The target is an ABM domain-containing protein from Ligilactobacillus agilis, or possibly one domain of it: MILQIVTNKVKAGKVAAYLEAAKLFIADQKQVPGCTAARIYGNSKQDEVVIVSSWESEAAMTSQYANEAFLKHKDFMKPYFIGNETLILREIN

The starting binder is a nanobody (VHH) of 120 residues: DVQLVESGGGLVQPGGSLRLSCAASGDTSSIYVMGWYRQAPGKQRELVATITSSGSTAYADSVKGRFTISRDNAKNTVYLQMNSLRPEDTAVYYCNAFVREGLDSYRNYWGQGTLVTVSS

Predicted structure:
């Protein structure tokens, strides 16, 4: 099990617009083979939006299907987006 | 439910053009994004182009400058104009619609596909 944590920095005053586009993205990502969950978190004080996704494997997370879901939605999020940081965690059993 | 029917596929020479059509029927008022995907024999399906209900478009890098996606809202129809076709564009082309079906419920619908063959 892989946990993908993406912290997105969003332009000042654009968090609500970013969230509308990001919600459509994660709804589509949840249908990607090997995506077991996707959730979106906000901190209204810091203009950050954190997307937390879980995957069965790294192969699923980096698959063409996962990439296509992102490509389908990226241009609708891009106007509000500054940059991000990604943390990848591997479950230890 | 939404039903999607593709048309316009066929055999064309390298450098040629084709225009694909995708007609949507059923509960089309909740369609958010429509798009074209393609799958060549023995390969995974790949995204080609998308268009939103507001007319914003996006393209895969491999088709930028050659393909144009457009829509006719009155007919609930999306088009893919394919120019400067290459043998590597040979694939079955599928129409896709991303539809909101409830407050937190979304679904992808697919057509049956239309074959495009680029060969001399």
């Amino acid at each position: 099990m892989i946990l993908q944590i993406v912290t997105n920095k969003v332009k000042a005053g654009k968090v609500a617009a970013y969230l509308e586009a990001a919600k459509l993205f994660i709804a589509d990502q949840k249908q990607v083979p090997g995506c077991t969950a996707a959730r979106i978190y906000g901190n209204s004080k810091q203009d950050e939006v954190v997307i937390v996704s879980s995957w069965e494997s790294e192969a699923a997370m980096t698959s063409q299907y996962a990439n296509e879901a992102f490509l389908k939605h990226k241009d609708f999020m891009k106007p509000y987006f500054i940059g991000n940081e990604t943390l990848i965690l591997r479950e230890i059993n | 439910d939404v039903q999607l029917v593709e048309s316009g596929g066929g055999l064309v020479q390298p450098g040629g053009s084709l225009r694909l059509s995708c007609a949507a029927s059923g509960d089309t008022s909740s369609i958010y994004v429509m798009g074209w995907y393609r799958q060549a024999p023995g390969k995974q399906r790949e995204l080609v182009a998308t268009i939103t209900s507001s007319g914003s478009t996006a393209y895969a890098d491999s088709v930028k400058g050659r393909f144009t996606i457009s829509r006719d809202n009155a007919k609930n129809t999306v088009y893919l104009q394919m120019n400067s076709l290459r043998p590597e564009d040979t694939a079955v082309y599928y129409c896709n619609a991303f539809v909101r079906e409830g407050l937190d419920s979304y679904r992808n619908y697919w057509g049956q596909g239309t074959l495009v063959t680029v060969s001399s």

The site is a helical surface of the target, made up of Leu24, Ala27, Asp28, Gln31, Gln64, Tyr65, Glu68, Leu71, Lys72, His73, Asp75, Phe76, Pro79 and Tyr80. Numbering runs sequentially along each chain and follows no antibody scheme. All structures and outcomes here are computed predictions, and none has been checked by experiment. Each trial mutates the binder and compares it with the working design, the best one so far. At first this is the starting nanobody, which has no reliable pose on the target.

What happens when p.Thr57Gln in CDR2 is combined with p.Asn96Trp in CDR3? Neither original residue has a dependable contact. The modelled interaction gets weaker, and the pair is dropped. The nanobody still has no settled position, so contacts cannot explain the decline.

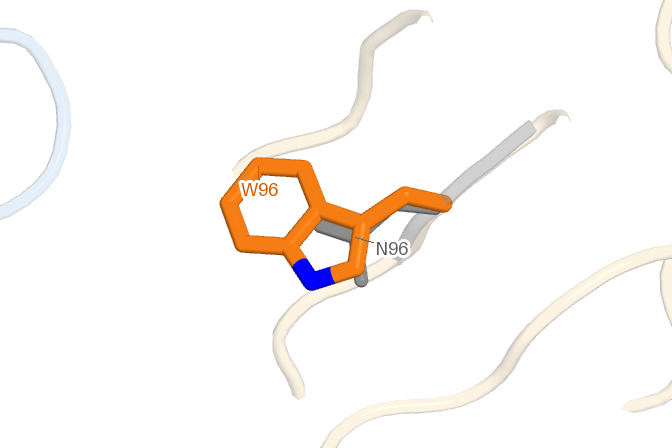
Close-up of p.Asn96Trp, with the old binder laid onto the new pose and no target residue near enough to draw; in close-ups, old side chains are gray, new ones orange and target residues blue. Each close-up shows one of several predicted models, with close polar atoms joined by dashes; the description keeps to bonds found in a majority of the models.

How does the starting design respond to p.Thr52Tyr in CDR2 with p.Tyr106Leu in CDR3? Again, the old residues have no known partners. The pair is predicted to be deleterious and is discarded. No credible pose emerges, which leaves the cause open.

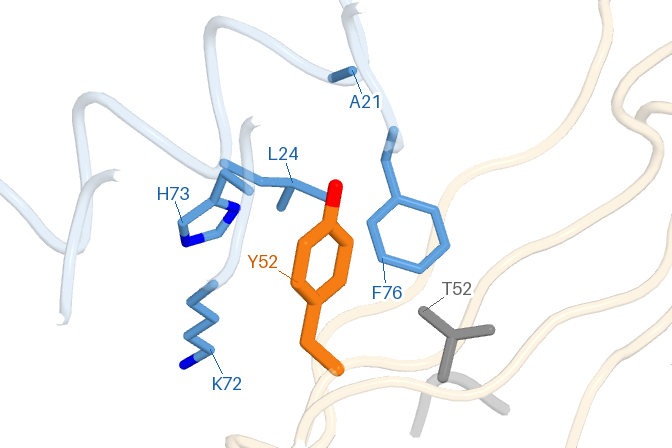
Close-up of p.Thr52Tyr with target residues Ala21, Leu24, Lys72, His73 and Phe76.

What do p.Thr52Leu and p.Ser56Arg do together? Both replace small polar CDR2 residues with no established contacts. The modelled interaction gets much stronger, and this becomes the working design. The nanobody now has a defined pose, with Leu52 and Arg56 both resting against the target's Phe76. Leucine and the long stem of arginine plausibly cover that aromatic ring well, although their separate contributions are unknown.

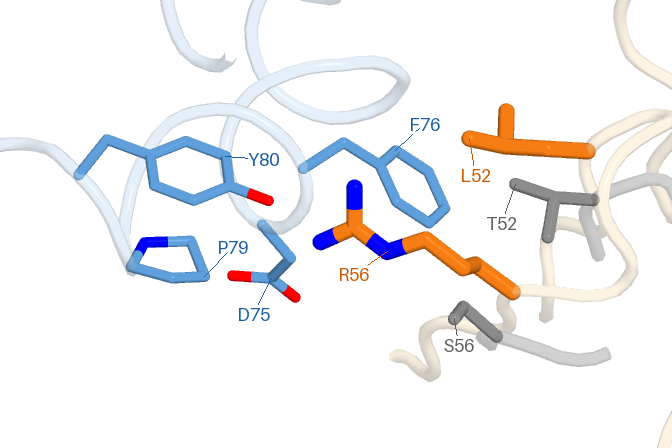
Close-up of p.Thr52Leu and p.Ser56Arg with target residues Asp75, Phe76, Pro79 and Tyr80.

What is the effect of p.Phe98Pro? In CDR3, Phe98 lies against the target's Ala27 and Asp28. The modelled interaction weakens, so phenylalanine stays. The nanobody adopts a different pose, in which Pro98 meets the target's Leu71. Proline has less reach and restricts the backbone, and either property could disturb the earlier fit.

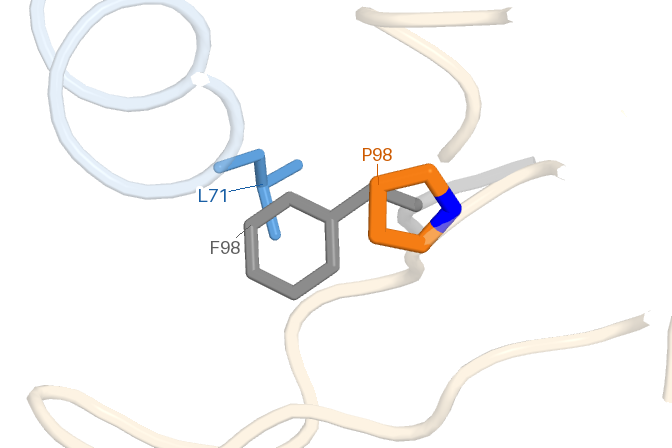
Close-up of p.Phe98Pro with target residue Leu71, the old binder laid onto the new pose.

How does p.Leu52Tyr fare? The binder's Leu52 sits against the target's Phe76. This mutation is predicted to be strongly deleterious and is not kept. Tyr52 touches the target's His73 as well as Phe76, but the pose shifts. The ring may need more room than this spot offers, so the added contact seems to come at the expense of the overall fit.

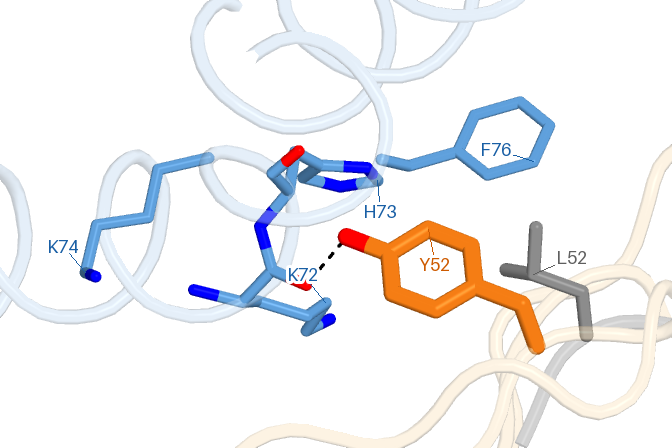
Close-up of p.Leu52Tyr with target residues Lys72, His73, Lys74 and Phe76.

What follows from p.Tyr106Pro? This CDR3 tyrosine leans on the target's Ala27. The modelled interaction becomes far weaker, and Tyr106 is retained. The variant has no trustworthy pose. Proline removes both the aromatic surface and the backbone NH, and it may also reshape the loop.

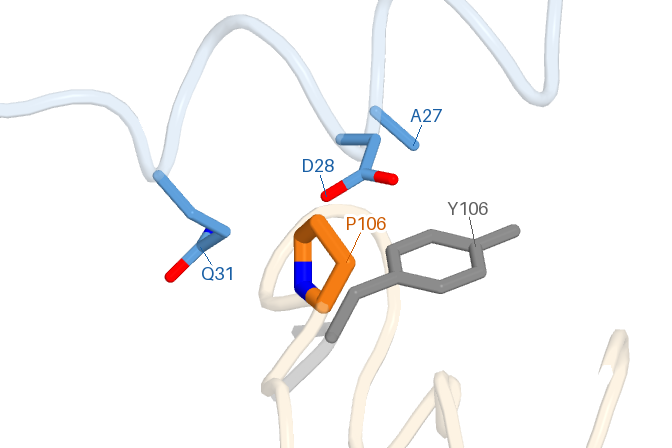
Close-up of p.Tyr106Pro with target residues Ala27, Asp28 and Gln31, the variant laid onto the earlier pose.

What comes of pairing p.Tyr59Lys with p.Phe98Ile? Tyr59 in CDR2 only grazes the target's Asp75, while Phe98 covers the target's Ala27 and Asp28. The prediction is strongly deleterious, and neither mutation is carried forward. The nanobody can no longer be placed reliably. Branched isoleucine may be a poor substitute for a flat ring, but the lysine could also be responsible.

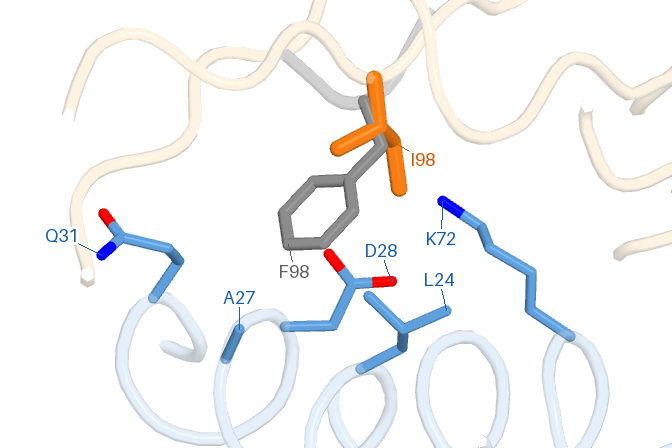
Close-up of p.Phe98Ile with target residues Leu24, Ala27, Asp28, Gln31 and Lys72.

What if p.Leu52Val and p.Phe98Met are made together? Leu52 contacts the target's Phe76, and Phe98 its Ala27 and Asp28. The modelled interaction gets much weaker, leaving the working design unchanged. Yet Val52 still meets Phe76, and Met98 keeps the old partners while adding the target's Leu24 and His73. The binder's Arg56 also gains a hydrogen bond to the backbone of the target's Asp75, and its Tyr106 reaches the target's Leu24. These contacts do not account for the loss, a reminder that touching more residues need not mean fitting better.

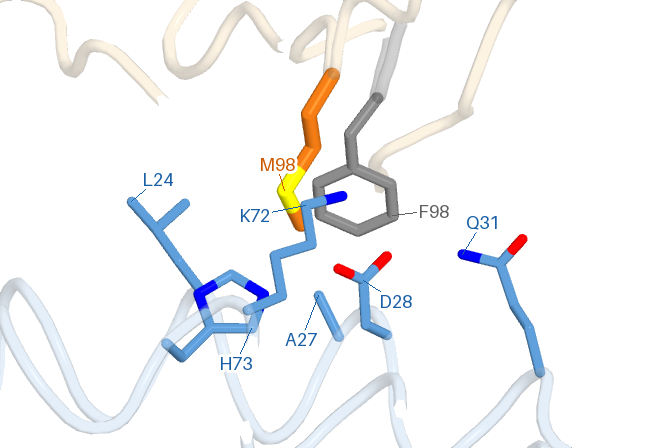
Close-up of p.Phe98Met with target residues Leu24, Ala27, Asp28, Gln31, Lys72 and His73.

What does p.Phe98Asp do on its own? The ring it replaces lies over the target's Ala27 and Asp28. It is predicted to be highly deleterious and is rejected. No dependable pose remains. Aspartate gives up the nonpolar surface and would put a negative charge near Asp28, both likely to be costly.

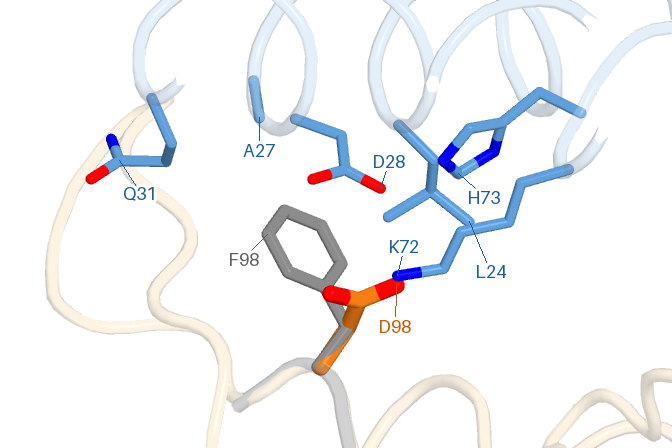
Close-up of p.Phe98Asp with target residues Leu24, Ala27, Asp28, Gln31, Lys72 and His73, the variant laid onto the earlier pose.

How does p.Tyr32Gln affect the design? In CDR1, Tyr32 rests on the target's Leu24. The mutation is predicted to be beneficial and joins the working design. Gln32 touches the same leucine, so no new partner explains the gain. A slimmer, more flexible side chain may simply sit there more easily than a ring.

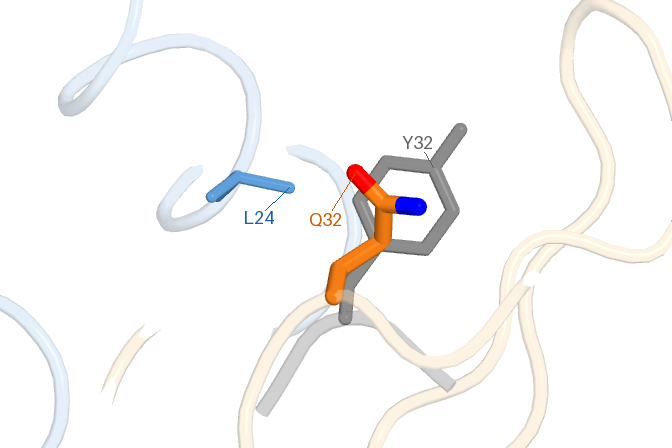
Close-up of p.Tyr32Gln with target residue Leu24.

What results from p.Gln32Phe with p.Asn108His? Gln32 contacts the target's Leu24, and Asn108 in CDR3 forms hydrogen bonds with the target's Asp28 and Lys72. The modelled interaction weakens sharply, and both mutations are set aside. The pose becomes uncertain. An asparagine amide can donate to a carboxylate while accepting from a lysine, a geometry that histidine may not match. The return of a ring at position 32 could contribute too.

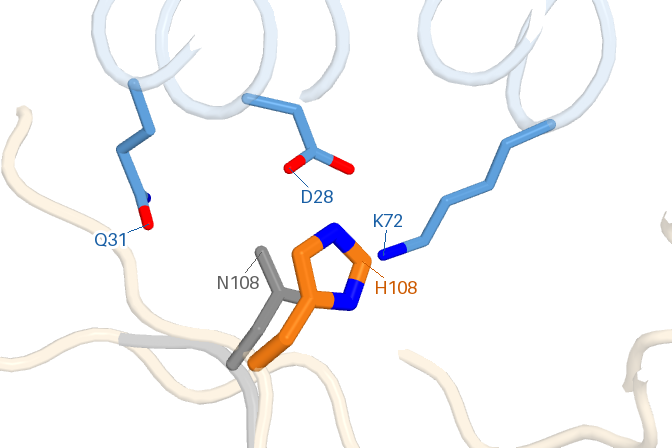
Close-up of p.Asn108His with target residues Asp28, Gln31 and Lys72, the variant laid onto the earlier pose.

How do p.Thr57Leu and p.Phe98Arg perform? Thr57 just brushes the target's Phe76, and Phe98 now lies against the target's Leu24, Ala27 and Asp28. Together they are predicted to be strongly deleterious, so neither is kept. The nanobody loses its defined placement. Arginine might pair with Asp28, but it would also bring charge onto a partly nonpolar patch near the target's Lys72. The effect of Leu57 cannot be separated from this.

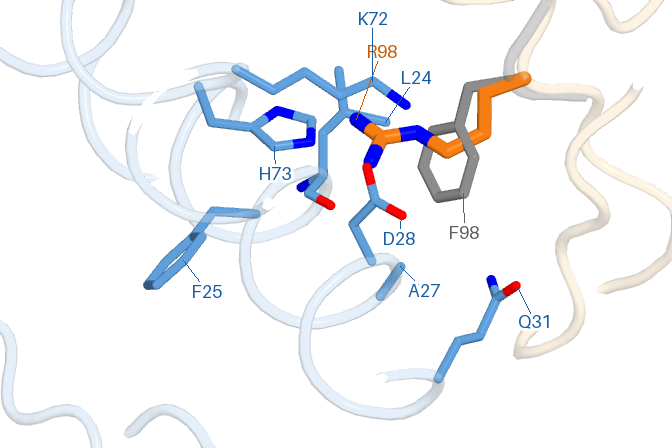
Close-up of p.Phe98Arg with target residues Leu24, Phe25, Ala27, Asp28, Gln31, Lys72 and His73, the variant laid onto the earlier pose.

What is the result of p.Leu52Phe? Leu52 still sits against the target's Phe76. A much weaker modelled interaction follows, and leucine stays. There is no reliable pose to show any stacking between the rings. Since phenylalanine lacks tyrosine's hydroxyl and also fares poorly, ring size or shape is the likelier problem at this position.

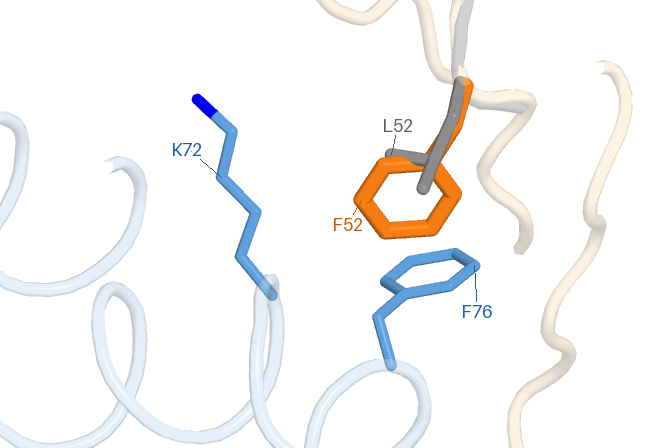
Close-up of p.Leu52Phe with target residues Lys72 and Phe76, the variant laid onto the earlier pose.

What happens with p.Leu52Thr and p.Asn108Asp? Leu52 covers the target's Phe76, while Asn108 bridges the target's Asp28 and Lys72. The combination is predicted to be highly deleterious and is dropped. No settled pose is found. Threonine, the starting residue, offers less nonpolar surface, and aspartate might attract Lys72 but would repel Asp28. Either mutation could explain the loss.

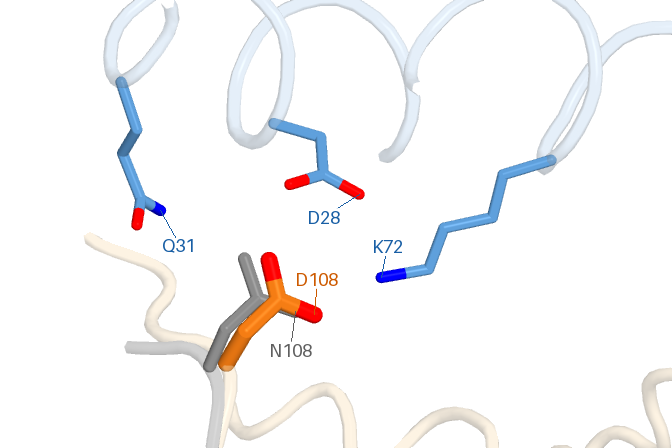
Close-up of p.Asn108Asp with target residues Asp28, Gln31 and Lys72, the variant laid onto the earlier pose.

How does the design take p.Val33Phe alongside p.Phe98Met? Val33 in CDR1 touches the target's Lys72, and Phe98 its Leu24, Ala27 and Asp28. The modelled interaction gets far weaker, and the working design stands. Met98 keeps the same partners, while Phe33 reaches the target's His73 and Phe76 in addition to Lys72. The contacts give no clear cause. Crowding by Phe33 or a looser fit of methionine is possible, but neither is tested alone.

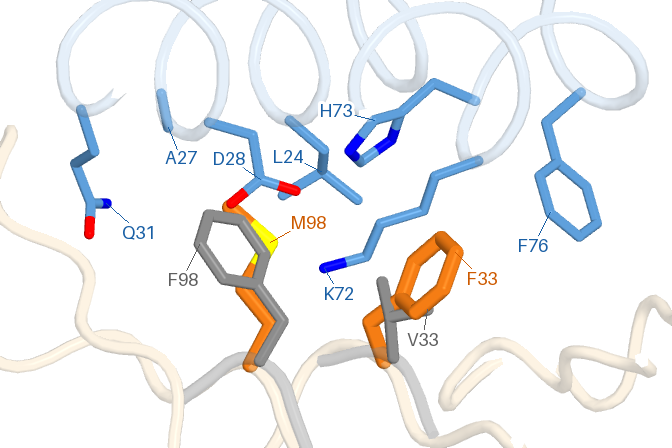
Close-up of p.Val33Phe and p.Phe98Met with target residues Leu24, Ala27, Asp28, Gln31, Lys72, His73 and Phe76.

What do p.Ser30Gly and p.Gln32Leu do to CDR1? Ser30 has no lasting contact with the target, and Gln32 meets the target's Leu24. The modelled interaction gets stronger, and both mutations enter the working design. Gly30 likewise makes no steady contact, and Leu32 stays on Leu24. The gain comes despite the loss of a hydrogen bond between the binder's Tyr106 backbone and the target's Gln31. Leucine may offer a better nonpolar match without a ring's bulk, or glycine may relax the loop; the pair shares the credit.

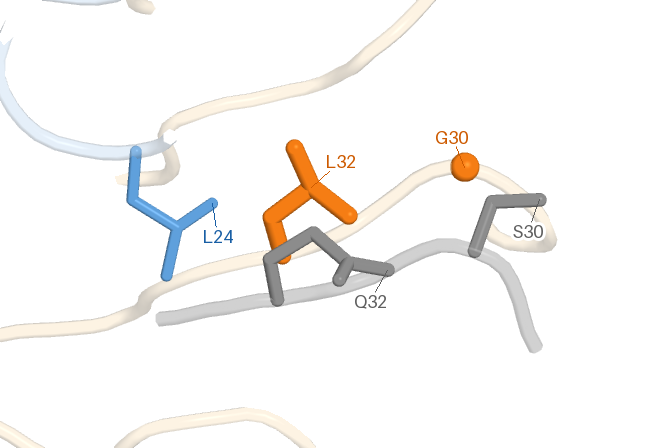
Close-up of p.Ser30Gly and p.Gln32Leu with target residue Leu24.

What does p.Leu52Phe do with this version of CDR1 in place? Leu52 continues to contact the target's Phe76. The mutation is again predicted to be strongly deleterious and is discarded. Once more the pose is unreliable, which suggests that the poor fit of a ring here persists through the CDR1 changes.

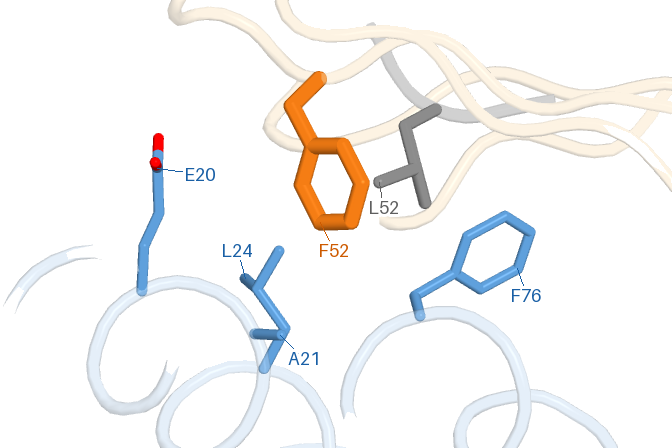
Close-up of p.Leu52Phe with target residues Glu20, Ala21, Leu24 and Phe76.

The best design overall carries p.Ser30Gly, p.Tyr32Leu, p.Thr52Leu and p.Ser56Arg. Its modelled interaction is far stronger than that of the starting nanobody, and its interface is predicted with confidence.

Its sequence is: DVQLVESGGGLVQPGGSLRLSCAASGDTSGILVMGWYRQAPGKQRELVATILSSGRTAYADSVKGRFTISRDNAKNTVYLQMNSLRPEDTAVYYCNAFVREGLDSYRNYWGQGTLVTVSS

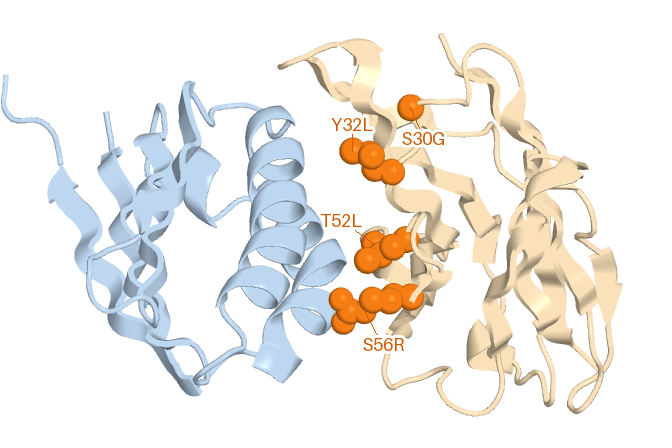
The whole final complex, with the target pale blue, the binder pale orange and the side chains that differ from the start as orange spheres.

For this target, the predictions favor nonpolar cover for Phe76, supplied by the binder's Leu52 and Arg56 together with Thr50 and Ala58, the last of which also touches the target's Asp75. Leucine is the preferred residue among those tried at position 52. Against the target's Leu24, they favor a non-aromatic side chain at binder position 32, with leucine, accompanied by Gly30, doing best. In CDR3 they favor keeping the rings of Phe98, over the target's Ala27 and Asp28, and Tyr106, on its Ala27.

Polar contacts complete the modelled interface. The binder's Asn108 hydrogen-bonds to the target's Asp28 and Lys72, and that lysine also has a hydrogen bond to the binder's Asn96 and rests against its Val33. Neutral amides appear to suit these positions, though they and Val33 are only ever replaced alongside other mutations. In the framework, Arg45 forms a salt bridge with the target's Glu68, Tyr37 lies against the same glutamate, and Gln44 hydrogen-bonds to the target's Gln64; none of these is varied.

The predictions argue most clearly against aromatic rings at binder position 52, proline at 98 or 106, and aspartate at 98. Every variant that replaces Phe98 or Asn108 has a weaker modelled interaction, and reaching extra target residues is not in itself a sign of a better design.